The target is a bacterial 4-oxalocrotonate tautomerase-like domain-containing protein: MPIVEVHLVEGAHTPTQLAGLLTGLSARYAEVLDSPLSRIRAYLTLHEPGHWSTGGEPGVPAPYFTAIVLAGRPAEQRHRLLAAFTDVVVDVLGVDREVVRGRIIQVDPDDWGIGGVPASAARRAEIAARES

The starting binder is a nanobody: QVQLAESGGGLVQPGGSLRLSCSASGGNFNRVEMGWYRQAPGKQRELVASILTVMFIVTNYADSVKGRFTISRDNVEKRVYLEMNNLKPEDTAVYYCNAYRKGTSYWGQGTQVTVSS

Predicted starting complex, target first:
Amino acid sequence: MPIVEVHLVEGAHTPTQLAGLLTGLSARYAEVLDSPLSRIRAYLTLHEPGHWSTGGEPGVPAPYFTAIVLAGRPAEQRHRLLAAFTDVVVDVLGVDREVVRGRIIQVDPDDWGIGGVPASAARRAEIAARES
Amino acid sequence: QVQLAESGGGLVQPGGSLRLSCSASGGNFNRVEMGWYRQAPGKQRELVASILTVMFIVTNYADSVKGRFTISRDNVEKRVYLEMNNLKPEDTAVYYCNAYRKGTSYWGQGTQVTVSS
Repeated sequence: MPIVEVHLVEGAHTPTQLAGLLTGLSARYAEVLDSPLSRIRAYLTLHEPGHWSTGGEPGVPAPYFTAIVLAGRPAEQRHRLLAAFTDVVVDVLGVDREVVRGRIIQVDPDDWGIGGVPASAARRAEIAARES
Repeated sequence: QVQLAESGGGLVQPGGSLRLSCSASGGNFNRVEMGWYRQAPGKQRELVASILTVMFIVTNYADSVKGRFTISRDNVEKRVYLEMNNLKPEDTAVYYCNAYRKGTSYWGQGTQVTVSS
């Protein structure tokens, strides 16, 4: 169920960099969360340069990521995700660390569907273990 | 300033193999995306294969060469290679080494590959 999306300016990065970003984000996500890689979704949203500004300057790249996890993960783990995702973005895209922004969005297990079943029911024991 | 020099092109029969080599000098070779492009007469230059080595190796291949061509790099010797197997007449082109970083591409002079019986 872990999700990560990265917002980028279209044309600023090569297809190889974009593939590496998705692979690296997925690997670090799985590692930090101790989650099966098969549960992770990573995707990009590419914005036309004229539809993006950084510091008021159109088309200037500044990667922005959002990540969704089920509520109940310790703060230390969530902070490690912020750092790990930033590391991947910087290493793969070669951007300055200072321009990268990201956030973690926590979702109530009752509000996350797995095959149409709430995660609170489908993953009950697993979620309880994280909160202990 | 990165400078690139290709070698290893030549004439080969269909089904044959060649290994292209590209040496890089100047600039920082690490964290630079390296690639091979080709251009046949009357056609646009197209990506053949690319490789980026960061915390792990990432490669990308044109569909027409998948399973036949392999890109690799040696960061100590500052070289990138293209192993070409099971060559076909449609692989005939000038092959260019490319280095890309932060919006700037650097190109070699090109090396001719001709696949003909």

The site spans two helical stretches of the target, Pro15 to Ala27 and Val88 to Leu93, plus loop residues Ala12, Thr14 and Gly94. All structures and effects on binding here are computed, not measured in a laboratory.

Numbering runs sequentially along each chain, without an antibody scheme. Each variant mutates the best nanobody so far, called the parent.

## Variant 1: positions 33 and 56

The starting nanobody has no reliable pose, so its contacts are unknown. Does mutating glutamate 33 to isoleucine and phenylalanine 56 to leucine reduce its hold on the target?

Prediction: Yes, the hold is reduced. The pose remains uncertain, leaving no contacts to explain why.

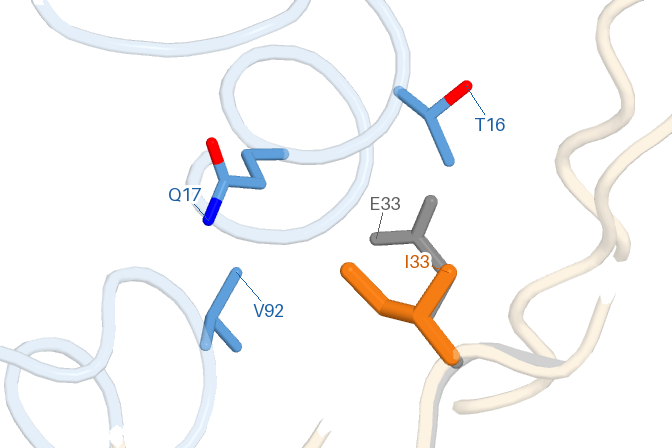
Glutamate 33 (gray) to isoleucine (orange) near target Thr16, Gln17 and Val92 (blue), with the parent overlaid on the variant's pose. Here and below, any dashes link polar atoms that lie close in one sampled model; the discussion ignores those that don't recur across predictions.

## Variant 2: positions 33, 50 and 56

From the same parent, is mutating glutamate 33 to lysine, serine 50 to glutamine and phenylalanine 56 to glutamine likely to strengthen binding?

Prediction: No, it probably weakens it. Again there is no dependable pose to interpret.

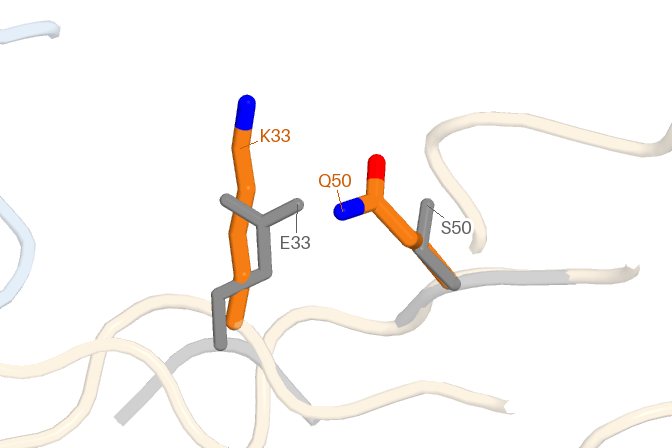
Glutamate 33 to lysine and serine 50 to glutamine, with the parent overlaid on the variant's pose.

## Variant 3: positions 31, 55 and 58

Does mutating arginine 31 to lysine in CDR1, with methionine 55 to leucine and valine 58 to isoleucine in CDR2, make a better or a worse binder?

Prediction: A better binder, and the new parent. A credible pose emerges, with Lys31 forming a salt bridge to target Asp91. Leu55 rests against target Val88 and Val92, and Ile58 against target Thr16, Ala19, Gly20 and Thr23. Branched hydrophobic side chains plausibly suit these helix surfaces, though no single mutation can take the credit.

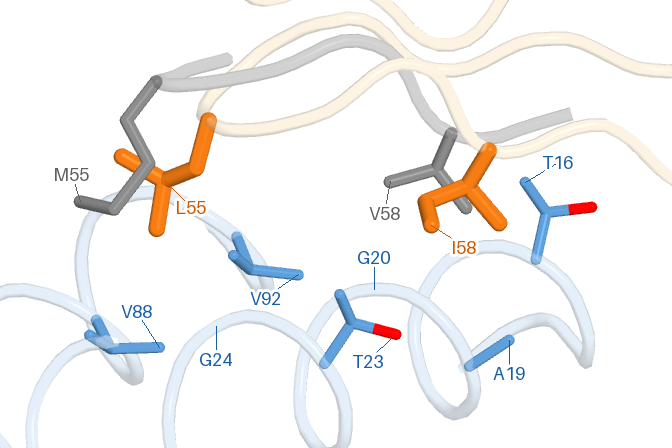
Valine 58 to isoleucine and methionine 55 to leucine, with target Thr16, Gly20, Thr23, Val88 and Val92.

## Variant 4: positions 32 and 102

Consider valine 32 to tyrosine in CDR1 and lysine 102 to threonine in CDR3. Val32 has no consistent contact, while Lys102 touches target Gly94. Does the pair raise, lower or preserve binding?

Prediction: It raises it, and both mutations carry forward. Tyr32 finds no steady partner either, and Thr102 still touches Gly94. The binder's Arg101, however, gains hydrogen bonds from its backbone to target Gln17, and to the backbone of target Val90. The benefit may therefore be indirect, through a better-seated CDR3.

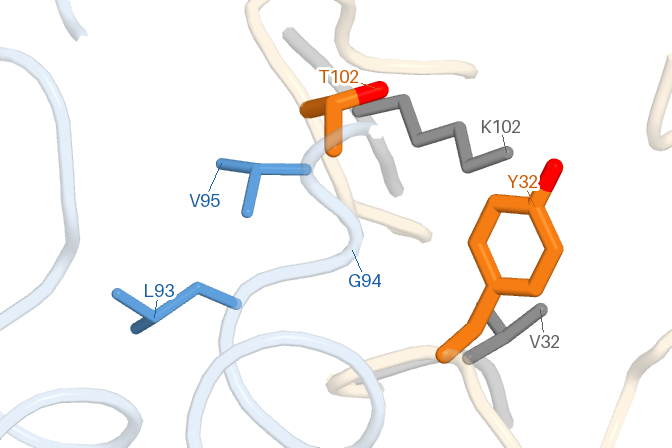
Lysine 102 to threonine and valine 32 to tyrosine, with target Leu93, Gly94 and Val95.

## Variant 5: positions 55, 56 and 102

Leu55 now touches target Val88, Phe56 covers target Thr23, Gly24 and Ala27, and Thr102 meets target Gly94. Is mutating leucine 55 to histidine, phenylalanine 56 to alanine and threonine 102 to glutamine expected to enhance or reduce affinity?

Prediction: Expected to reduce it sharply. The nanobody can no longer be placed reliably. Lost hydrophobic packing in CDR2 is one plausible cause.

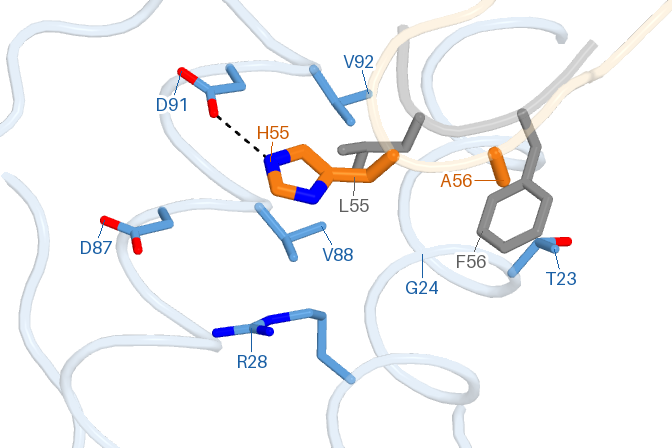
Leucine 55 to histidine and phenylalanine 56 to alanine, with target Thr23, Gly24, Val88 and Val92.

## Variant 6: positions 52 and 100

Leu52 in CDR2 sits against target Thr16 and Gln17. Tyr100 in CDR3 contacts target Thr14 and Gln17 and hydrogen-bonds to the target's Ala12 backbone. Does mutating leucine 52 to glycine and tyrosine 100 to threonine loosen the hold?

Prediction: Yes, greatly. The pose becomes uncertain, perhaps because shrinking both side chains removes the packing around target Gln17.

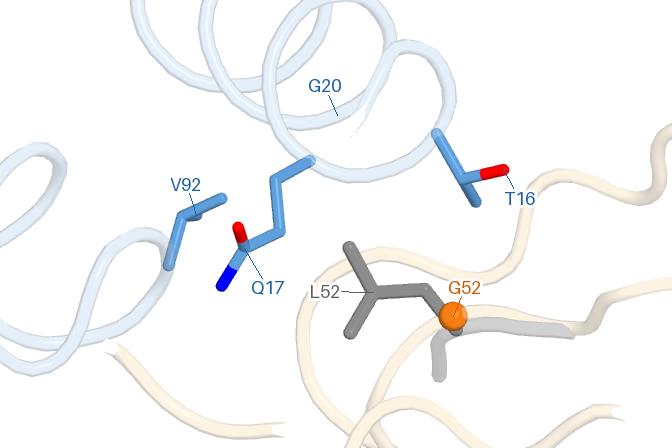
Leucine 52 to glycine near target Thr16, Gln17, Gly20 and Val92, with the variant overlaid on the parent's pose.

## Variant 7: position 56

The Phe56 ring lies across target Thr23, Gly24 and Ala27. Is phenylalanine 56 to tyrosine likely to strengthen binding?

Prediction: No, it probably weakens it. Tyr56 touches the same residues, so the contacts don't explain the drop. Its hydroxyl may lose water without gaining a partner.

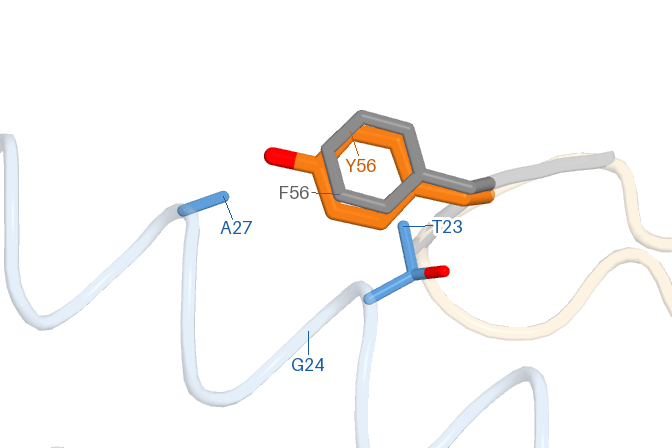
Phenylalanine 56 to tyrosine, with target Thr23, Gly24 and Ala27.

## Variant 8: position 100

Tyr100 bonds to the target's Ala12 backbone and leans on its Thr14 and Gln17. Does tyrosine 100 to phenylalanine make a better or a worse binder?

Prediction: A better binder, which becomes the parent. Phe100 keeps the packing and gives up the hydrogen bond. That bond may not have repaid the cost of pulling a hydroxyl out of water.

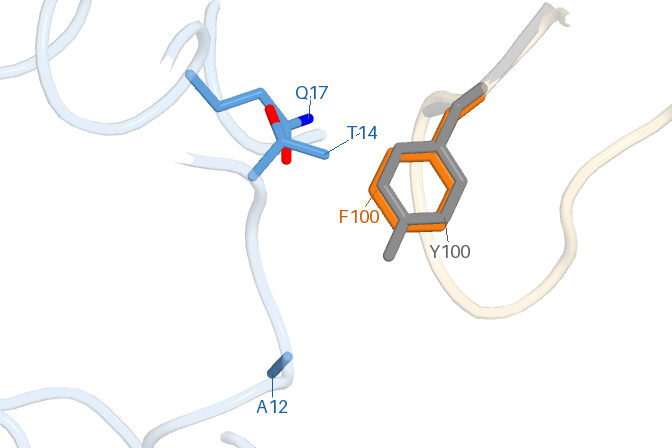
Tyrosine 100 to phenylalanine, with target Ala12, Thr14 and Gln17.

## Variant 9: positions 56 and 58

Consider phenylalanine 56 to lysine and isoleucine 58 to leucine. Phe56 covers target Thr23, Gly24 and Ala27, and Ile58 meets target Thr16, Gly20 and Thr23. Is binding raised, lowered or preserved?

Prediction: Lowered substantially. No trustworthy pose remains. A charge probably suits the ring's patch poorly, though leucine's different branching could also matter.

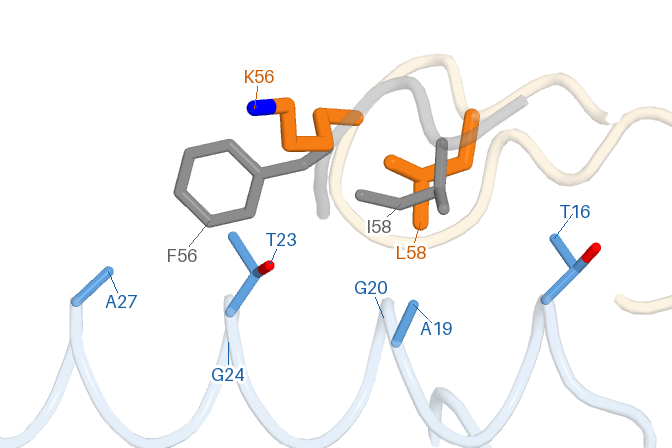
Isoleucine 58 to leucine and phenylalanine 56 to lysine, with target Thr16, Gly20, Thr23, Gly24 and Ala27.

## Variant 10: positions 100 and 102

Phe100 contacts target Thr14 and Gln17, and Thr102 contacts target Gly94. Is phenylalanine 100 to tryptophan, with threonine 102 to isoleucine, expected to enhance or reduce affinity?

Prediction: Expected to reduce it greatly. The placement becomes doubtful. Extra bulk at either position might unseat CDR3.

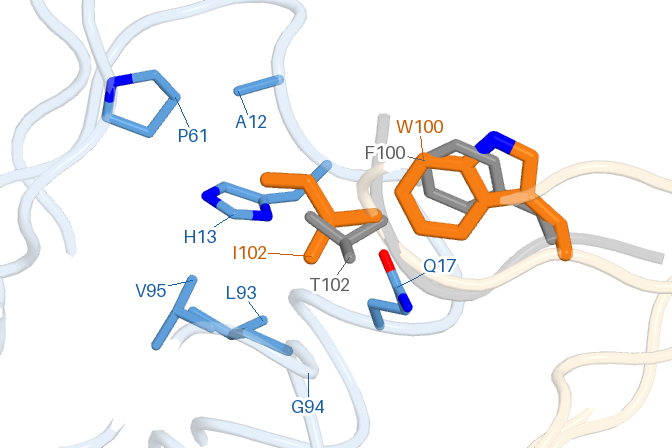
Phenylalanine 100 to tryptophan and threonine 102 to isoleucine, with target Ala12, Gln17, Leu93 and Gly94.

## Variant 11: position 56

Phenylalanine 56 to asparagine replaces the ring over target Thr23, Gly24 and Ala27 with an amide. Does it reduce the hold?

Prediction: Yes, by a wide margin. Asn56 reaches only Thr23. Glycine and alanine leave a shallow, nonpolar patch on the helix, which a broad ring probably covers better.

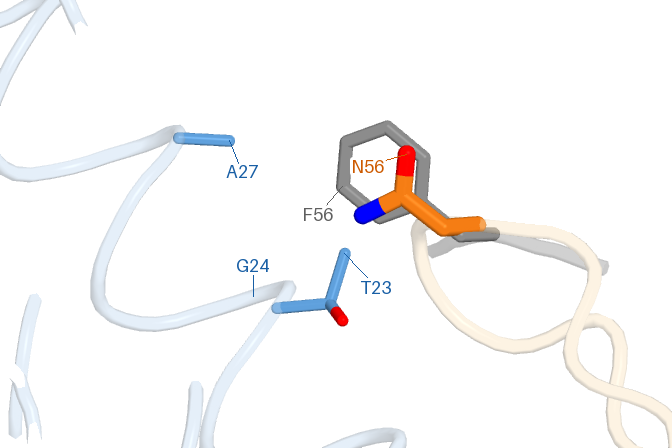
Phenylalanine 56 to asparagine, with target Thr23, Gly24 and Ala27.

## Variant 12: position 101

In CDR3, the Arg101 backbone hydrogen-bonds to target Gln17. The residue also bonds to the target backbone at Val90 and Asp91 and touches Gly94. Is arginine 101 to lysine likely to strengthen binding?

Prediction: No, it probably weakens it severely. The pose turns unreliable even though the charge is retained. Arginine's flat guanidinium group can donate hydrogen bonds across a wider span, which may suit the carbonyls at this helix end.

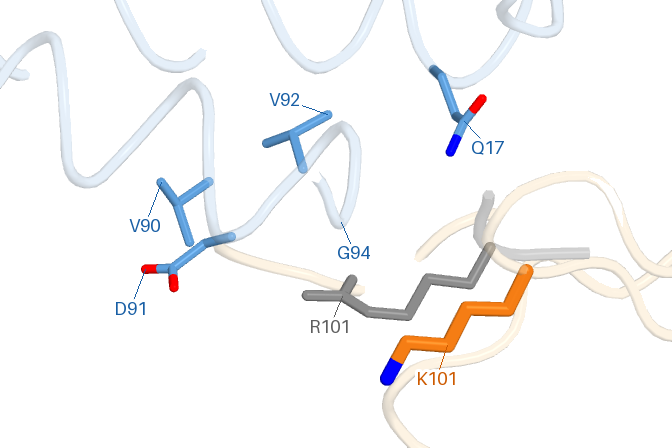
Arginine 101 to lysine, with target Gln17, Val90, Asp91 and Gly94.

## Variant 13: position 101

Arg101 bridges target Gln17 and the backbone of target Val90 and Asp91. Does arginine 101 to valine make a better or a worse binder?

Prediction: A far worse binder. Val101 makes no lasting contact, presumably because its side chain lacks both reach and hydrogen-bond donors.

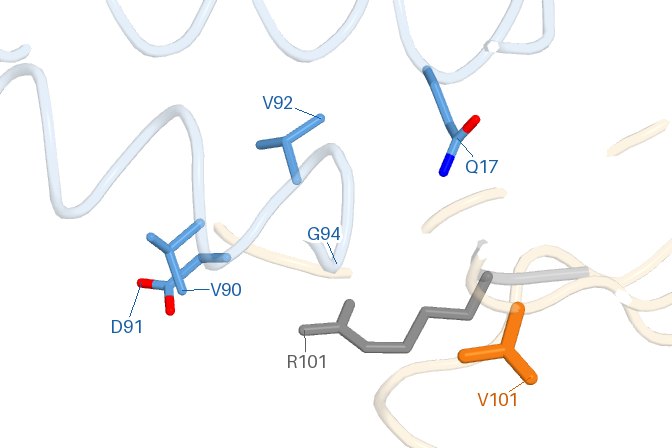
Arginine 101 to valine, with target Gln17, Val90, Asp91 and Gly94.

## Variant 14: position 54

Consider valine 54 to leucine, where CDR2 meets target Asp91 and Val92. Does it raise, lower or preserve binding?

Prediction: It lowers it steeply. No convincing pose is found. Both residues are hydrophobic, so leucine's length or shape is the likely problem.

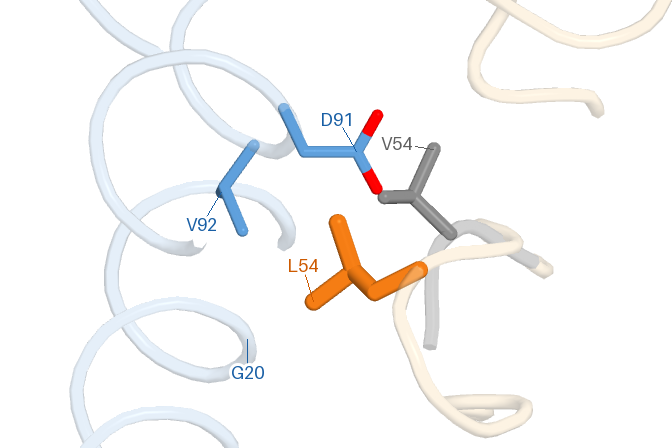
Valine 54 to leucine, with target Gly20, Asp91 and Val92.

## Variant 15: position 55

Leu55 rests on target Val88. Is leucine 55 to methionine, which restores the starting residue, expected to enhance or reduce affinity?

Prediction: Expected to do neither, so the parent keeps leucine. Met55 touches target Val88 and also Arg28. This tolerance hints that the gain in variant 3 owed more to its other mutations, although the background has since changed.

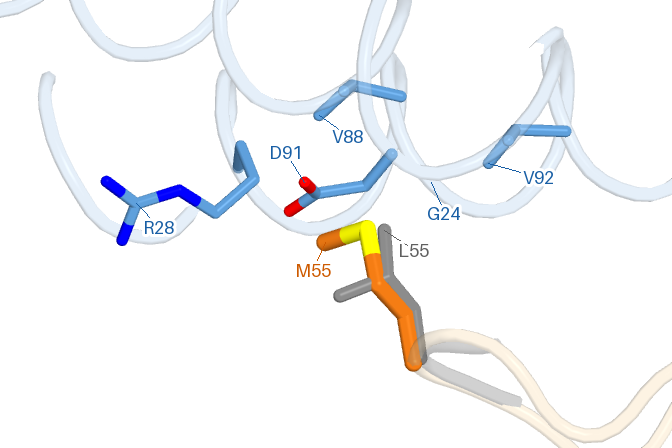
Leucine 55 to methionine, with target Arg28, Val88 and Val92.

## Variant 16: position 52

Leu52 nestles against target Thr16 and Gln17. Does leucine 52 to histidine reduce the hold?

Prediction: Yes, drastically. The pose is no longer dependable. Together with the glycine in variant 6, this suggests that the spot favors nonpolar bulk, even beside polar target residues.

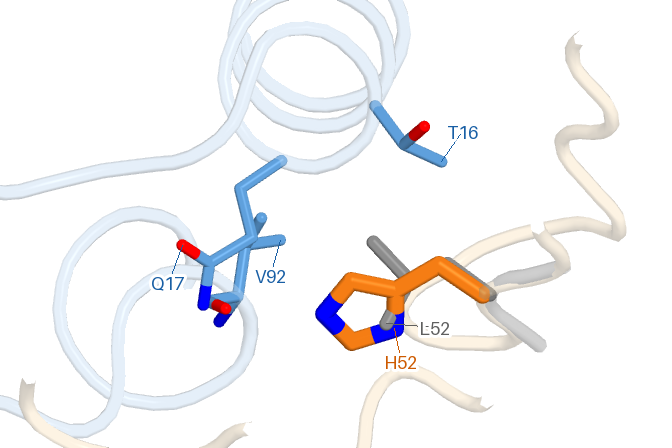
Leucine 52 to histidine near target Thr16, Gln17 and Val92, with the variant overlaid on the parent's pose.

## The resulting design

The best design overall is variant 8: QVQLAESGGGLVQPGGSLRLSCSASGGNFNKYEMGWYRQAPGKQRELVASILTVLFIITNYADSVKGRFTISRDNVEKRVYLEMNNLKPEDTAVYYCNAFRTGTSYWGQGTQVTVSS

It carries arginine 31 to lysine, valine 32 to tyrosine, methionine 55 to leucine, valine 58 to isoleucine, tyrosine 100 to phenylalanine and lysine 102 to threonine. It is predicted to bind far better than the start, with moderate confidence in the modelled interface.

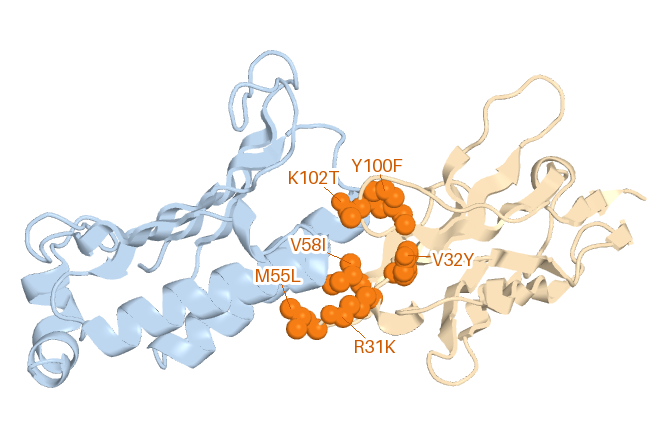
The final complex, with the target pale blue, the binder pale orange and side chains that differ from the start as orange spheres.

## What this target wants

In CDR2, the predictions favor hydrophobic side chains of the right shape: leucine at 52, compact valine at 54, and phenylalanine at 56 over target Gly24 and Ala27. Position 55 accepts leucine or methionine. Ile58 lies along the target helix at Gly20, though it is never tested alone.

In CDR3, they favor phenylalanine over tyrosine at 100, and arginine at 101 to link the two helices. Thr102 sits beside target Gly94, but its benefit cannot be separated from that of the binder's Tyr32.

Polar contacts complete the modelled interface. The binder's Glu33 hydrogen-bonds to target Thr14 and Thr16, and its Ser50 to Thr16. Both seem worth keeping, although they are only mutated in combinations.

The predictions argue against polar or small residues at binder positions 52 and 56, extra length at 54, and combined bulk at 100 and 102. At 101, they call for arginine's particular side chain, since even lysine fails to stand in for it.